The target was a rosid pentatricopeptide repeat-containing protein, possibly a single domain of it: MYSQCGSVEGLIRVFGEMPDRNVLTWMALVNGLPVHGRIQEALRVSNEMRESGLRPDHITFCGVLVACSHGGLVAEGWQVFDRIENEYCMEPTVEHYGCMVDLIGRAGLIKETFEFVEKMPIRPNAVIWRTLLGES

The starting binder was a nanobody of 118 residues: QVQLQESGGGLVQAGGSLRLSCAASGTVSSIYRIGWYRQAPGKERELVAGIPSDGRPSYADSVKSRFTISRDNAKNTVYLQMNSLKPEDTAVYYCAAKLGYRSGAHYWGQGTQVTVSS

The site comprised the target's helical residues A75, W78, Q79, D82, E85 to Y88, Y97, F116 and K119, together with loop residues C89 to E91, M120 and P121. It thus offered an acidic, polar stretch beside a more hydrophobic patch, and the nanobody approached it with all three CDRs and part of its framework. Numbering is sequential along each chain and follows no antibody scheme.

All structures and effects on binding were computed, so they are plausible estimates and not measurements. Each mutant was built from, and compared with, the best design up to that point, called the template.

## Mutant 1: A105→E

A105, in CDR3, only grazed the target's K119. Compared with the starting design, A105→E was predicted to enhance affinity, and it was carried forward. The glutamate lay against K119 and formed a salt bridge with it. This pairing presumably outweighed the loss of the bridge between binder K98 and target D82.

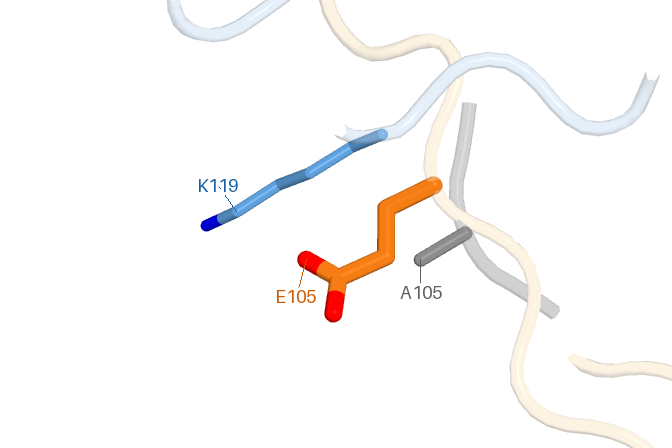
A105→E beside target K119, with the old side chain in gray, the new one in orange and target residues in blue. Here and below, any dashes link polar atoms that lie close in one sampled model; only those that persist from model to model count as bonds in the text.

## Mutant 2: H106→N

H106, in CDR3, hydrogen-bonded to the target's E85. When H106→N was applied, predicted binding went down sharply. The shorter asparagine made no stable contact, and binder Y37 and Y32 lost their hold on target E85 and D82, respectively. New hydrogen bonds to target N86 and D82 did not compensate, suggesting that position 106 needed enough reach to engage E85.

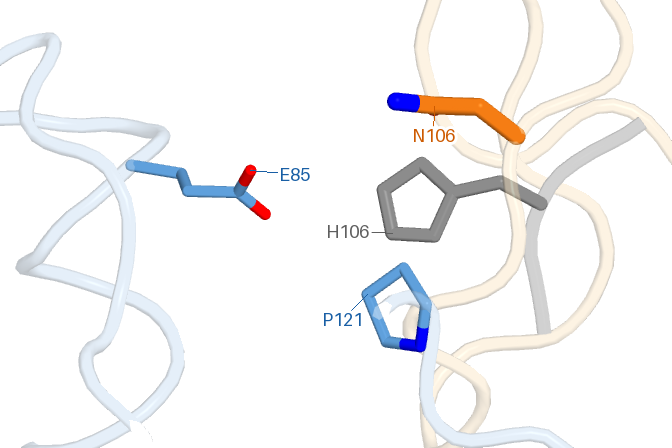
H106→N with target E85 and P121.

## Mutant 3: G50→L

G50, in CDR2, lay at the edge of the target's C89. With G50→L in place, modelled binding fell. Leucine packed against target E85 and N86, but binder K98 and H106 lost their polar bonds to E85. Nonpolar bulk probably crowded a carboxylate that needed polar partners.

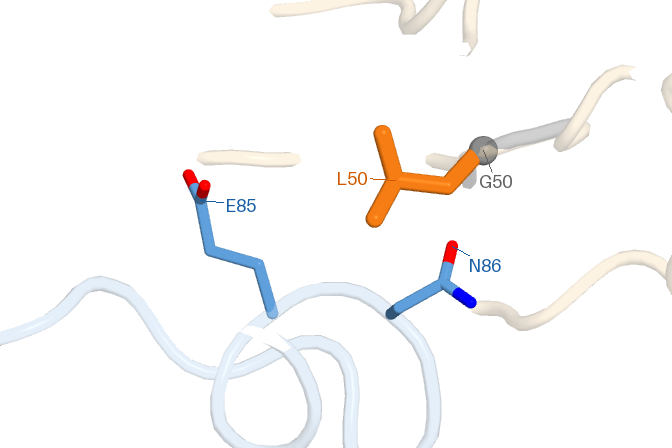
G50→L with target E85 and N86.

## Mutant 4: K98→L

K98, in CDR3, formed a salt bridge with the target's E85. K98→L was predicted to reduce affinity severely, and no reliable binding pose emerged. Removing a positive charge beside the target's acidic D82 and E85 was a plausible cause.

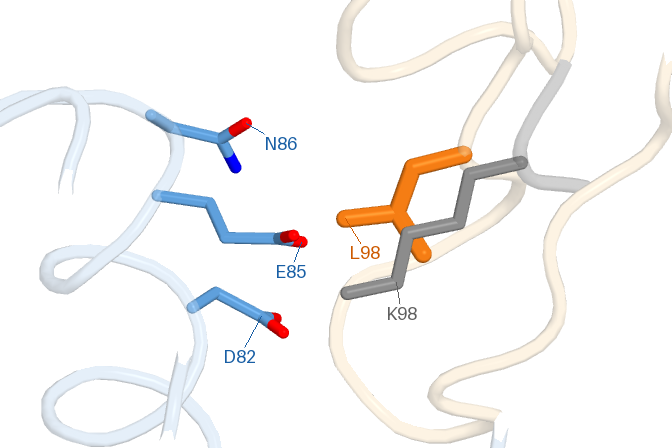
K98→L with target D82, E85 and N86.

## Mutant 5: Y32→K

Y32, in CDR1, rested on the target's D82 and hydrogen-bonded to it. Applying Y32→K lowered the expected binding. Despite its complementary charge, the lysine found no lasting partner. Binder R102 bridged to D82 instead, while binder Y37 and Y101 disengaged from target E85 and W78. A flexible cation apparently could not replace a rigid ring bearing a hydroxyl.

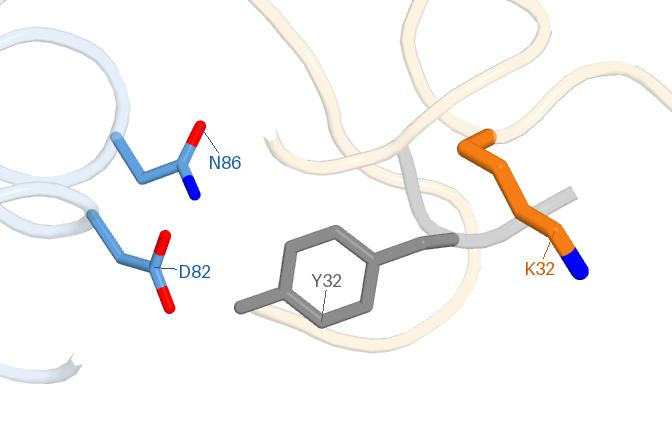
Y32→K with target D82 and N86.

## Mutant 6: G104→A

G104, in CDR3, skimmed the target's F116, K119, M120 and P121. With G104→A in place, predicted binding rose, and this mutant became the template. The added methyl group nestled against F116, K119 and M120, probably filling a small hydrophobic gap, although binder P52 drew away from target N86.

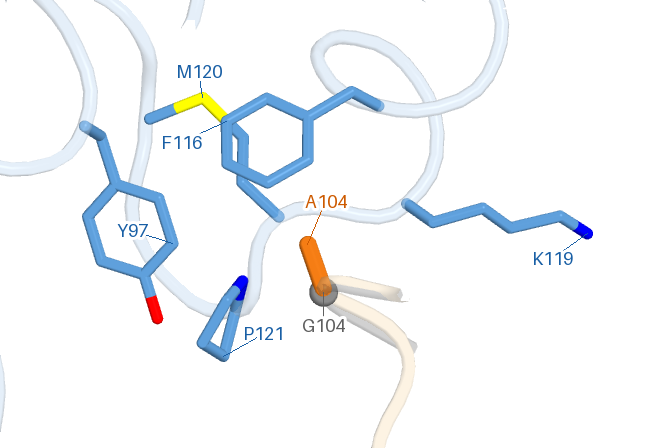
G104→A with target Y97, F116, K119, M120 and P121.

## Mutant 7: R33→S/I34→V/G50→S/H106→Y

In CDR1, R33 lay against the target's E85 and N86 and formed a salt bridge with E85, while I34 had no regular contact. G50 brushed target C89, and H106 hydrogen-bonded to E85. R33→S/I34→V/G50→S/H106→Y was predicted to enhance affinity, and all four mutations were kept.

Y106 retained the hydrogen bond and added packing against E85 and target P121. S50 hydrogen-bonded to N86, which S33 scarcely reached, and V34 stayed out of contact. In the framework, L47 gained packing and a backbone hydrogen bond with target E91, as Y37 and R45 let go of it. The larger ring at 106 and the small hydroxyl at 50 were plausible contributors, but neither was tested alone.

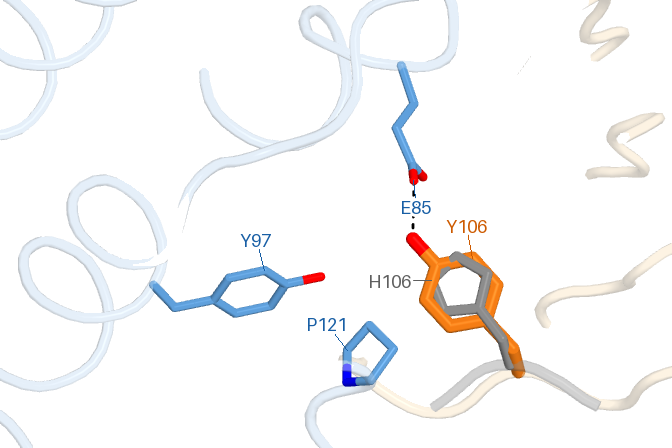
H106→Y with target E85, Y97 and P121.

## Mutant 8: R56→S

R56, in CDR2, had only marginal contact with the target's N86. When R56→S was applied, computed binding stayed about level, and the template was retained. Serine was equally peripheral, so neither length nor charge seemed important here.

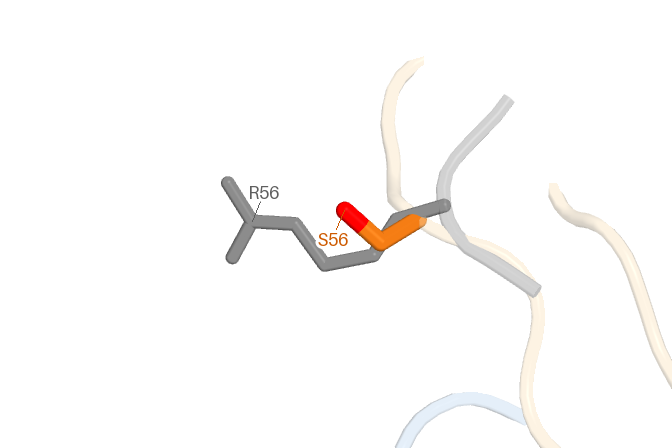
R56→S, with no target residue close enough to be drawn.

## Mutant 9: K98→Y

In this template, binder K98 made only slight contact with the target's E85. With K98→Y in place, modelled binding fell steeply, and the complex had no dependable pose. So faint a contact did not explain the loss. Since leucine had fared similarly, lysine may have supplied general charge complementarity or supported the shape of CDR3.

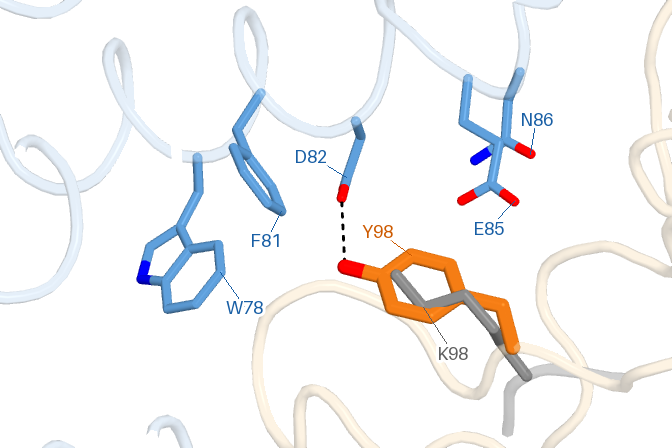
K98→Y with target W78, F81, D82, E85 and N86.

## Mutant 10: Y32→F

Binder Y32 still met the target's D82 through both packing and a hydrogen bond. Y32→F was predicted to reduce affinity. Phenylalanine kept the packing but could not form the bond, and binder Y101 slipped off target W78. Although binder K98 regained its bridge to D82, the result suggested that the tyrosine hydroxyl mattered.

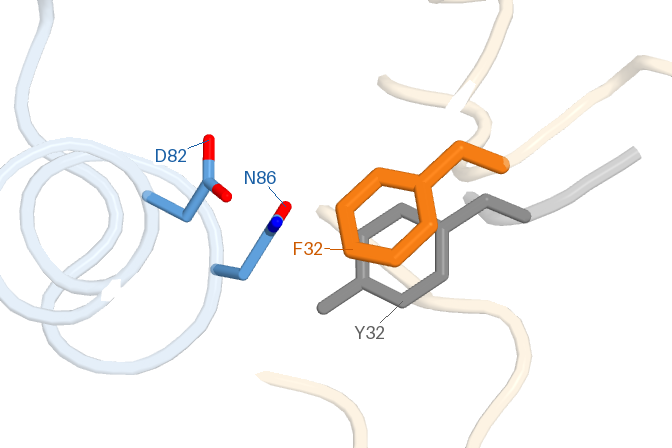
Y32→F with target D82 and N86.

## Mutant 11: S33→T/S58→T/S103→W/A104→V

Binder S33 and S103 were barely within reach of the target's N86 and W78, respectively. S58, in CDR2, bonded to the backbone of target E85 and leaned on E87, while A104 sat against target F116, K119 and M120. Applying S33→T/S58→T/S103→W/A104→V brought predicted binding down markedly, leaving no credible pose. Every mutation added bulk, so crowding was likely, but its source could not be isolated.

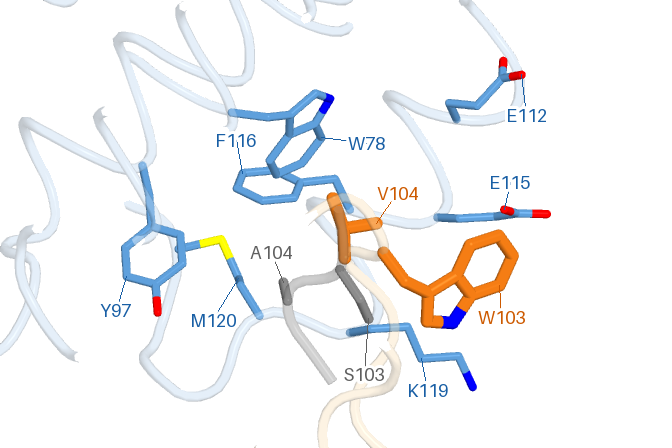
S103→W/A104→V with target W78, Y97, E112, E115, F116, K119 and M120.

## Mutant 12: R102→V

R102, in CDR3, lay along the target's A75 and W78. With R102→V in place, expected binding fell substantially. Valine still touched W78 but no longer reached A75. That small change hardly accounted for so large a loss; arginine's long side chain may have covered the indole better, or the branched valine may have strained the loop.

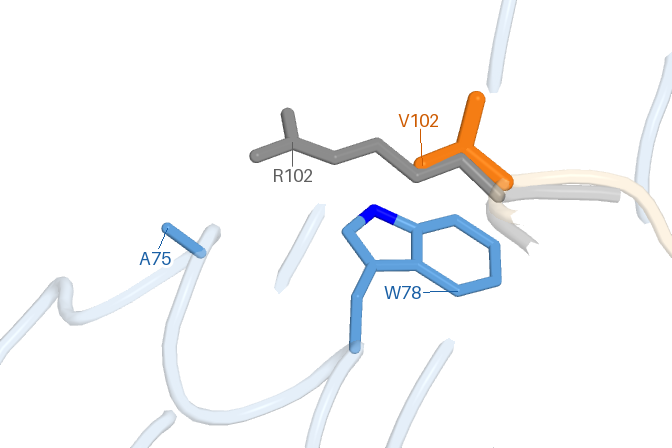
R102→V with target A75 and W78.

## Mutant 13: Y32→R/Y101→N/R102→E/Y106→R

Binder Y32 engaged the target's D82, Y101 packed against W78, Q79 and D82, R102 against A75 and W78, and Y106 held E85 and P121. Y32→R/Y101→N/R102→E/Y106→R was predicted to reduce affinity.

R32 formed a salt bridge with D82, R106 formed one with E85, and binder K98 bridged to both. R106 also bonded to target Y97 and stayed against P121. However, N101 had no persistent contact, and E102 retained only W78. The added ion pairs apparently did not repay the lost aromatic packing, although no single mutation could be blamed.

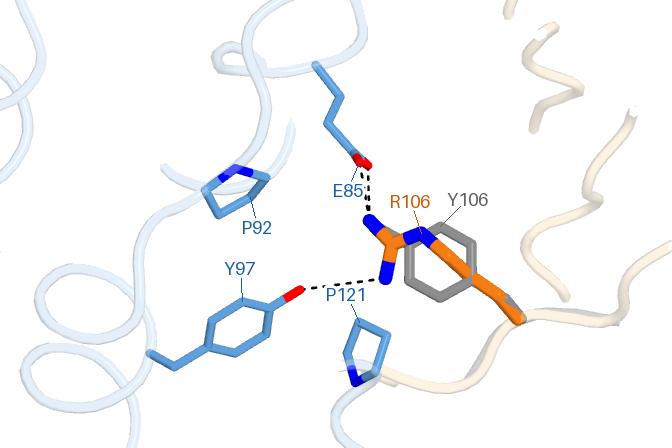
Y106→R with target E85, P92, Y97 and P121.

## Mutant 14: S50→Y/S58→N/A104→N/E105→V

Binder S50 hydrogen-bonded to the target's N86, and S58 to the backbone of E85. A104 occupied the patch around target F116, and E105 paired with K119. When S50→Y/S58→N/A104→N/E105→V was applied, computed binding dropped heavily, and no convincing pose was found. Bulk at 50, a polar amide at 104 and the missing charge at 105 could each have contributed.

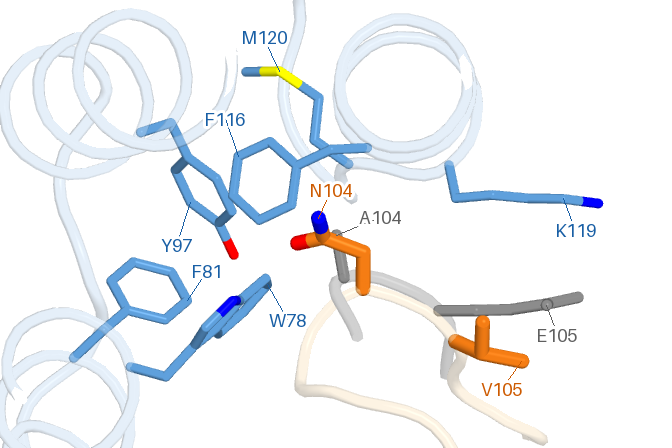
A104→N/E105→V laid onto the template's pose, with target W78, F81, Y97, F116, K119 and M120.

## Mutant 15: P52→V

P52, in CDR2, rested against the target's N86. With P52→V in place, predicted binding stayed roughly level, and the mutation was not adopted. Valine made the same contact, suggesting that either compact nonpolar residue sufficed. Binder S50 gained a bond to the backbone of target E85, while binder R102 left target A75 without evident net cost.

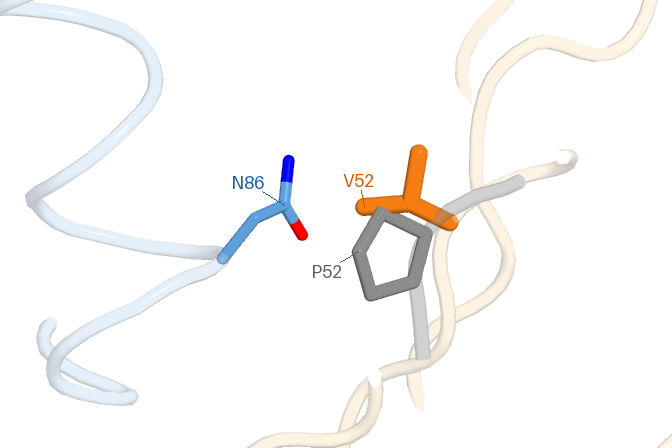
P52→V with target N86.

## Mutant 16: P57→T/R102→G/A104→D/E105→A

P57, in CDR2, had no consistent contact. Binder R102 covered the target's A75 and W78, A104 met F116, K119 and M120, and E105 bridged to K119. P57→T/R102→G/A104→D/E105→A was predicted to reduce affinity greatly, with no trustworthy pose remaining. The mutant removed two contacting CDR3 side chains and placed a carboxylate at a hydrophobic patch, any of which might have been responsible.

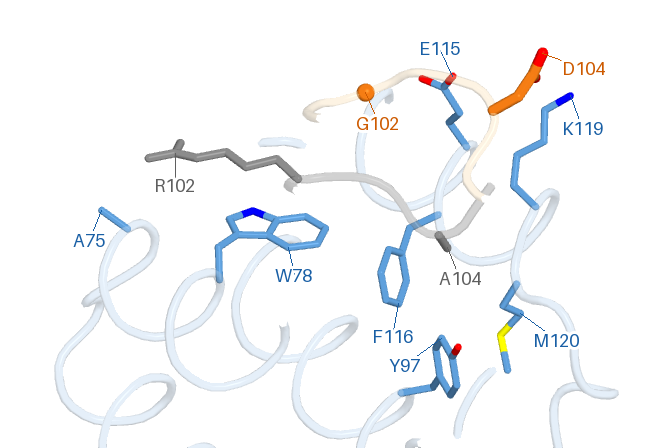
R102→G/A104→D laid onto the template's pose, with target A75, W78, Y97, E115, F116, K119 and M120.

## Mutant 17: Y59→F

Y59, in CDR2, only brushed the target's C89. Applying Y59→F left modelled binding essentially flat, and the template was unchanged. Phenylalanine was just as marginal, so this hydroxyl appeared dispensable. Binder K64 came close to the like-charged target R55, with no clear penalty.

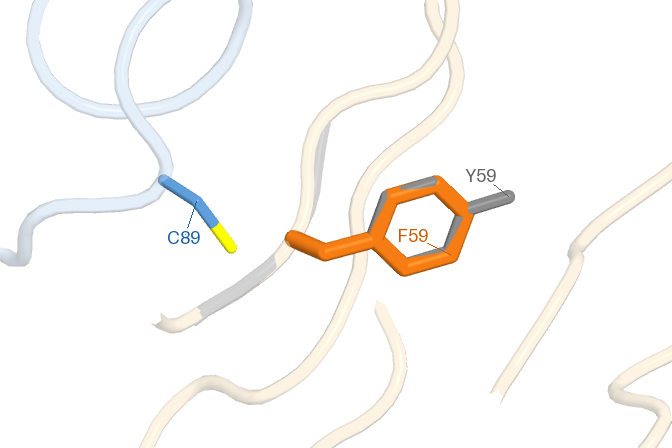
Y59→F with target C89.

## The resulting design

The best design overall was mutant 7, which carried R33→S/I34→V/G50→S/G104→A/A105→E/H106→Y. It was predicted to bind far better than the starting nanobody, with a confidently modelled interface.

Its sequence was: QVQLQESGGGLVQAGGSLRLSCAASGTVSSIYSVGWYRQAPGKERELVASIPSDGRPSYADSVKSRFTISRDNAKNTVYLQMNSLKPEDTAVYYCAAKLGYRSAEYYWGQGTQVTVSS

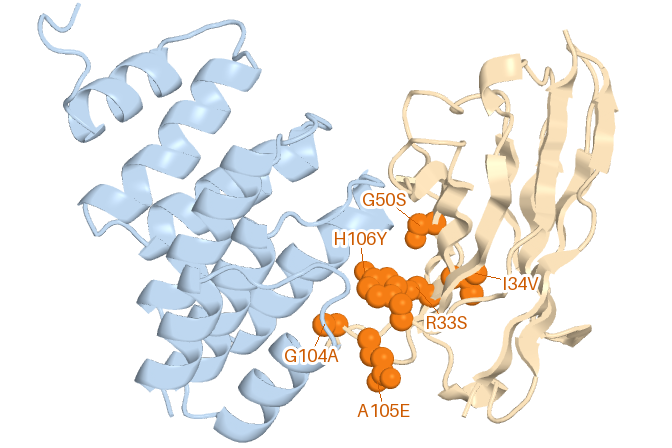
The final complex, with the target in pale blue, the binder in pale orange and side chains that differ from the start as orange spheres.

## What the target required

The predictions favored a CDR3 that spanned the site. Binder Y101 and the long R102 covered target W78, a small alanine at 104 fitted against target F116 and M120, and glutamate at 105 paired with target K119. Position 106 was best served by a ring able to hydrogen-bond to target E85, with tyrosine also reaching P121. Lysine was preferred at binder position 98, even when its direct contact was slight.

Along the polar stretch, the predictions favored hydroxyl groups: binder Y32 for target D82, Y37 and S58 for E85, and S50 for N86, although only the hydroxyl of Y32 was tested by itself. Framework L47 supported the target's C89 to E91 loop, and binder positions 52, 56 and 59 tolerated the substitutions tried.

The predictions disfavored bulk at binder position 50, uncharged replacements for K98, and short side chains at 102 or 106. Anything larger than alanine at 104 was suspect, though tried only in combination. Exchanging tyrosines for cations was also disfavored, even where it created salt bridges to this acidic surface.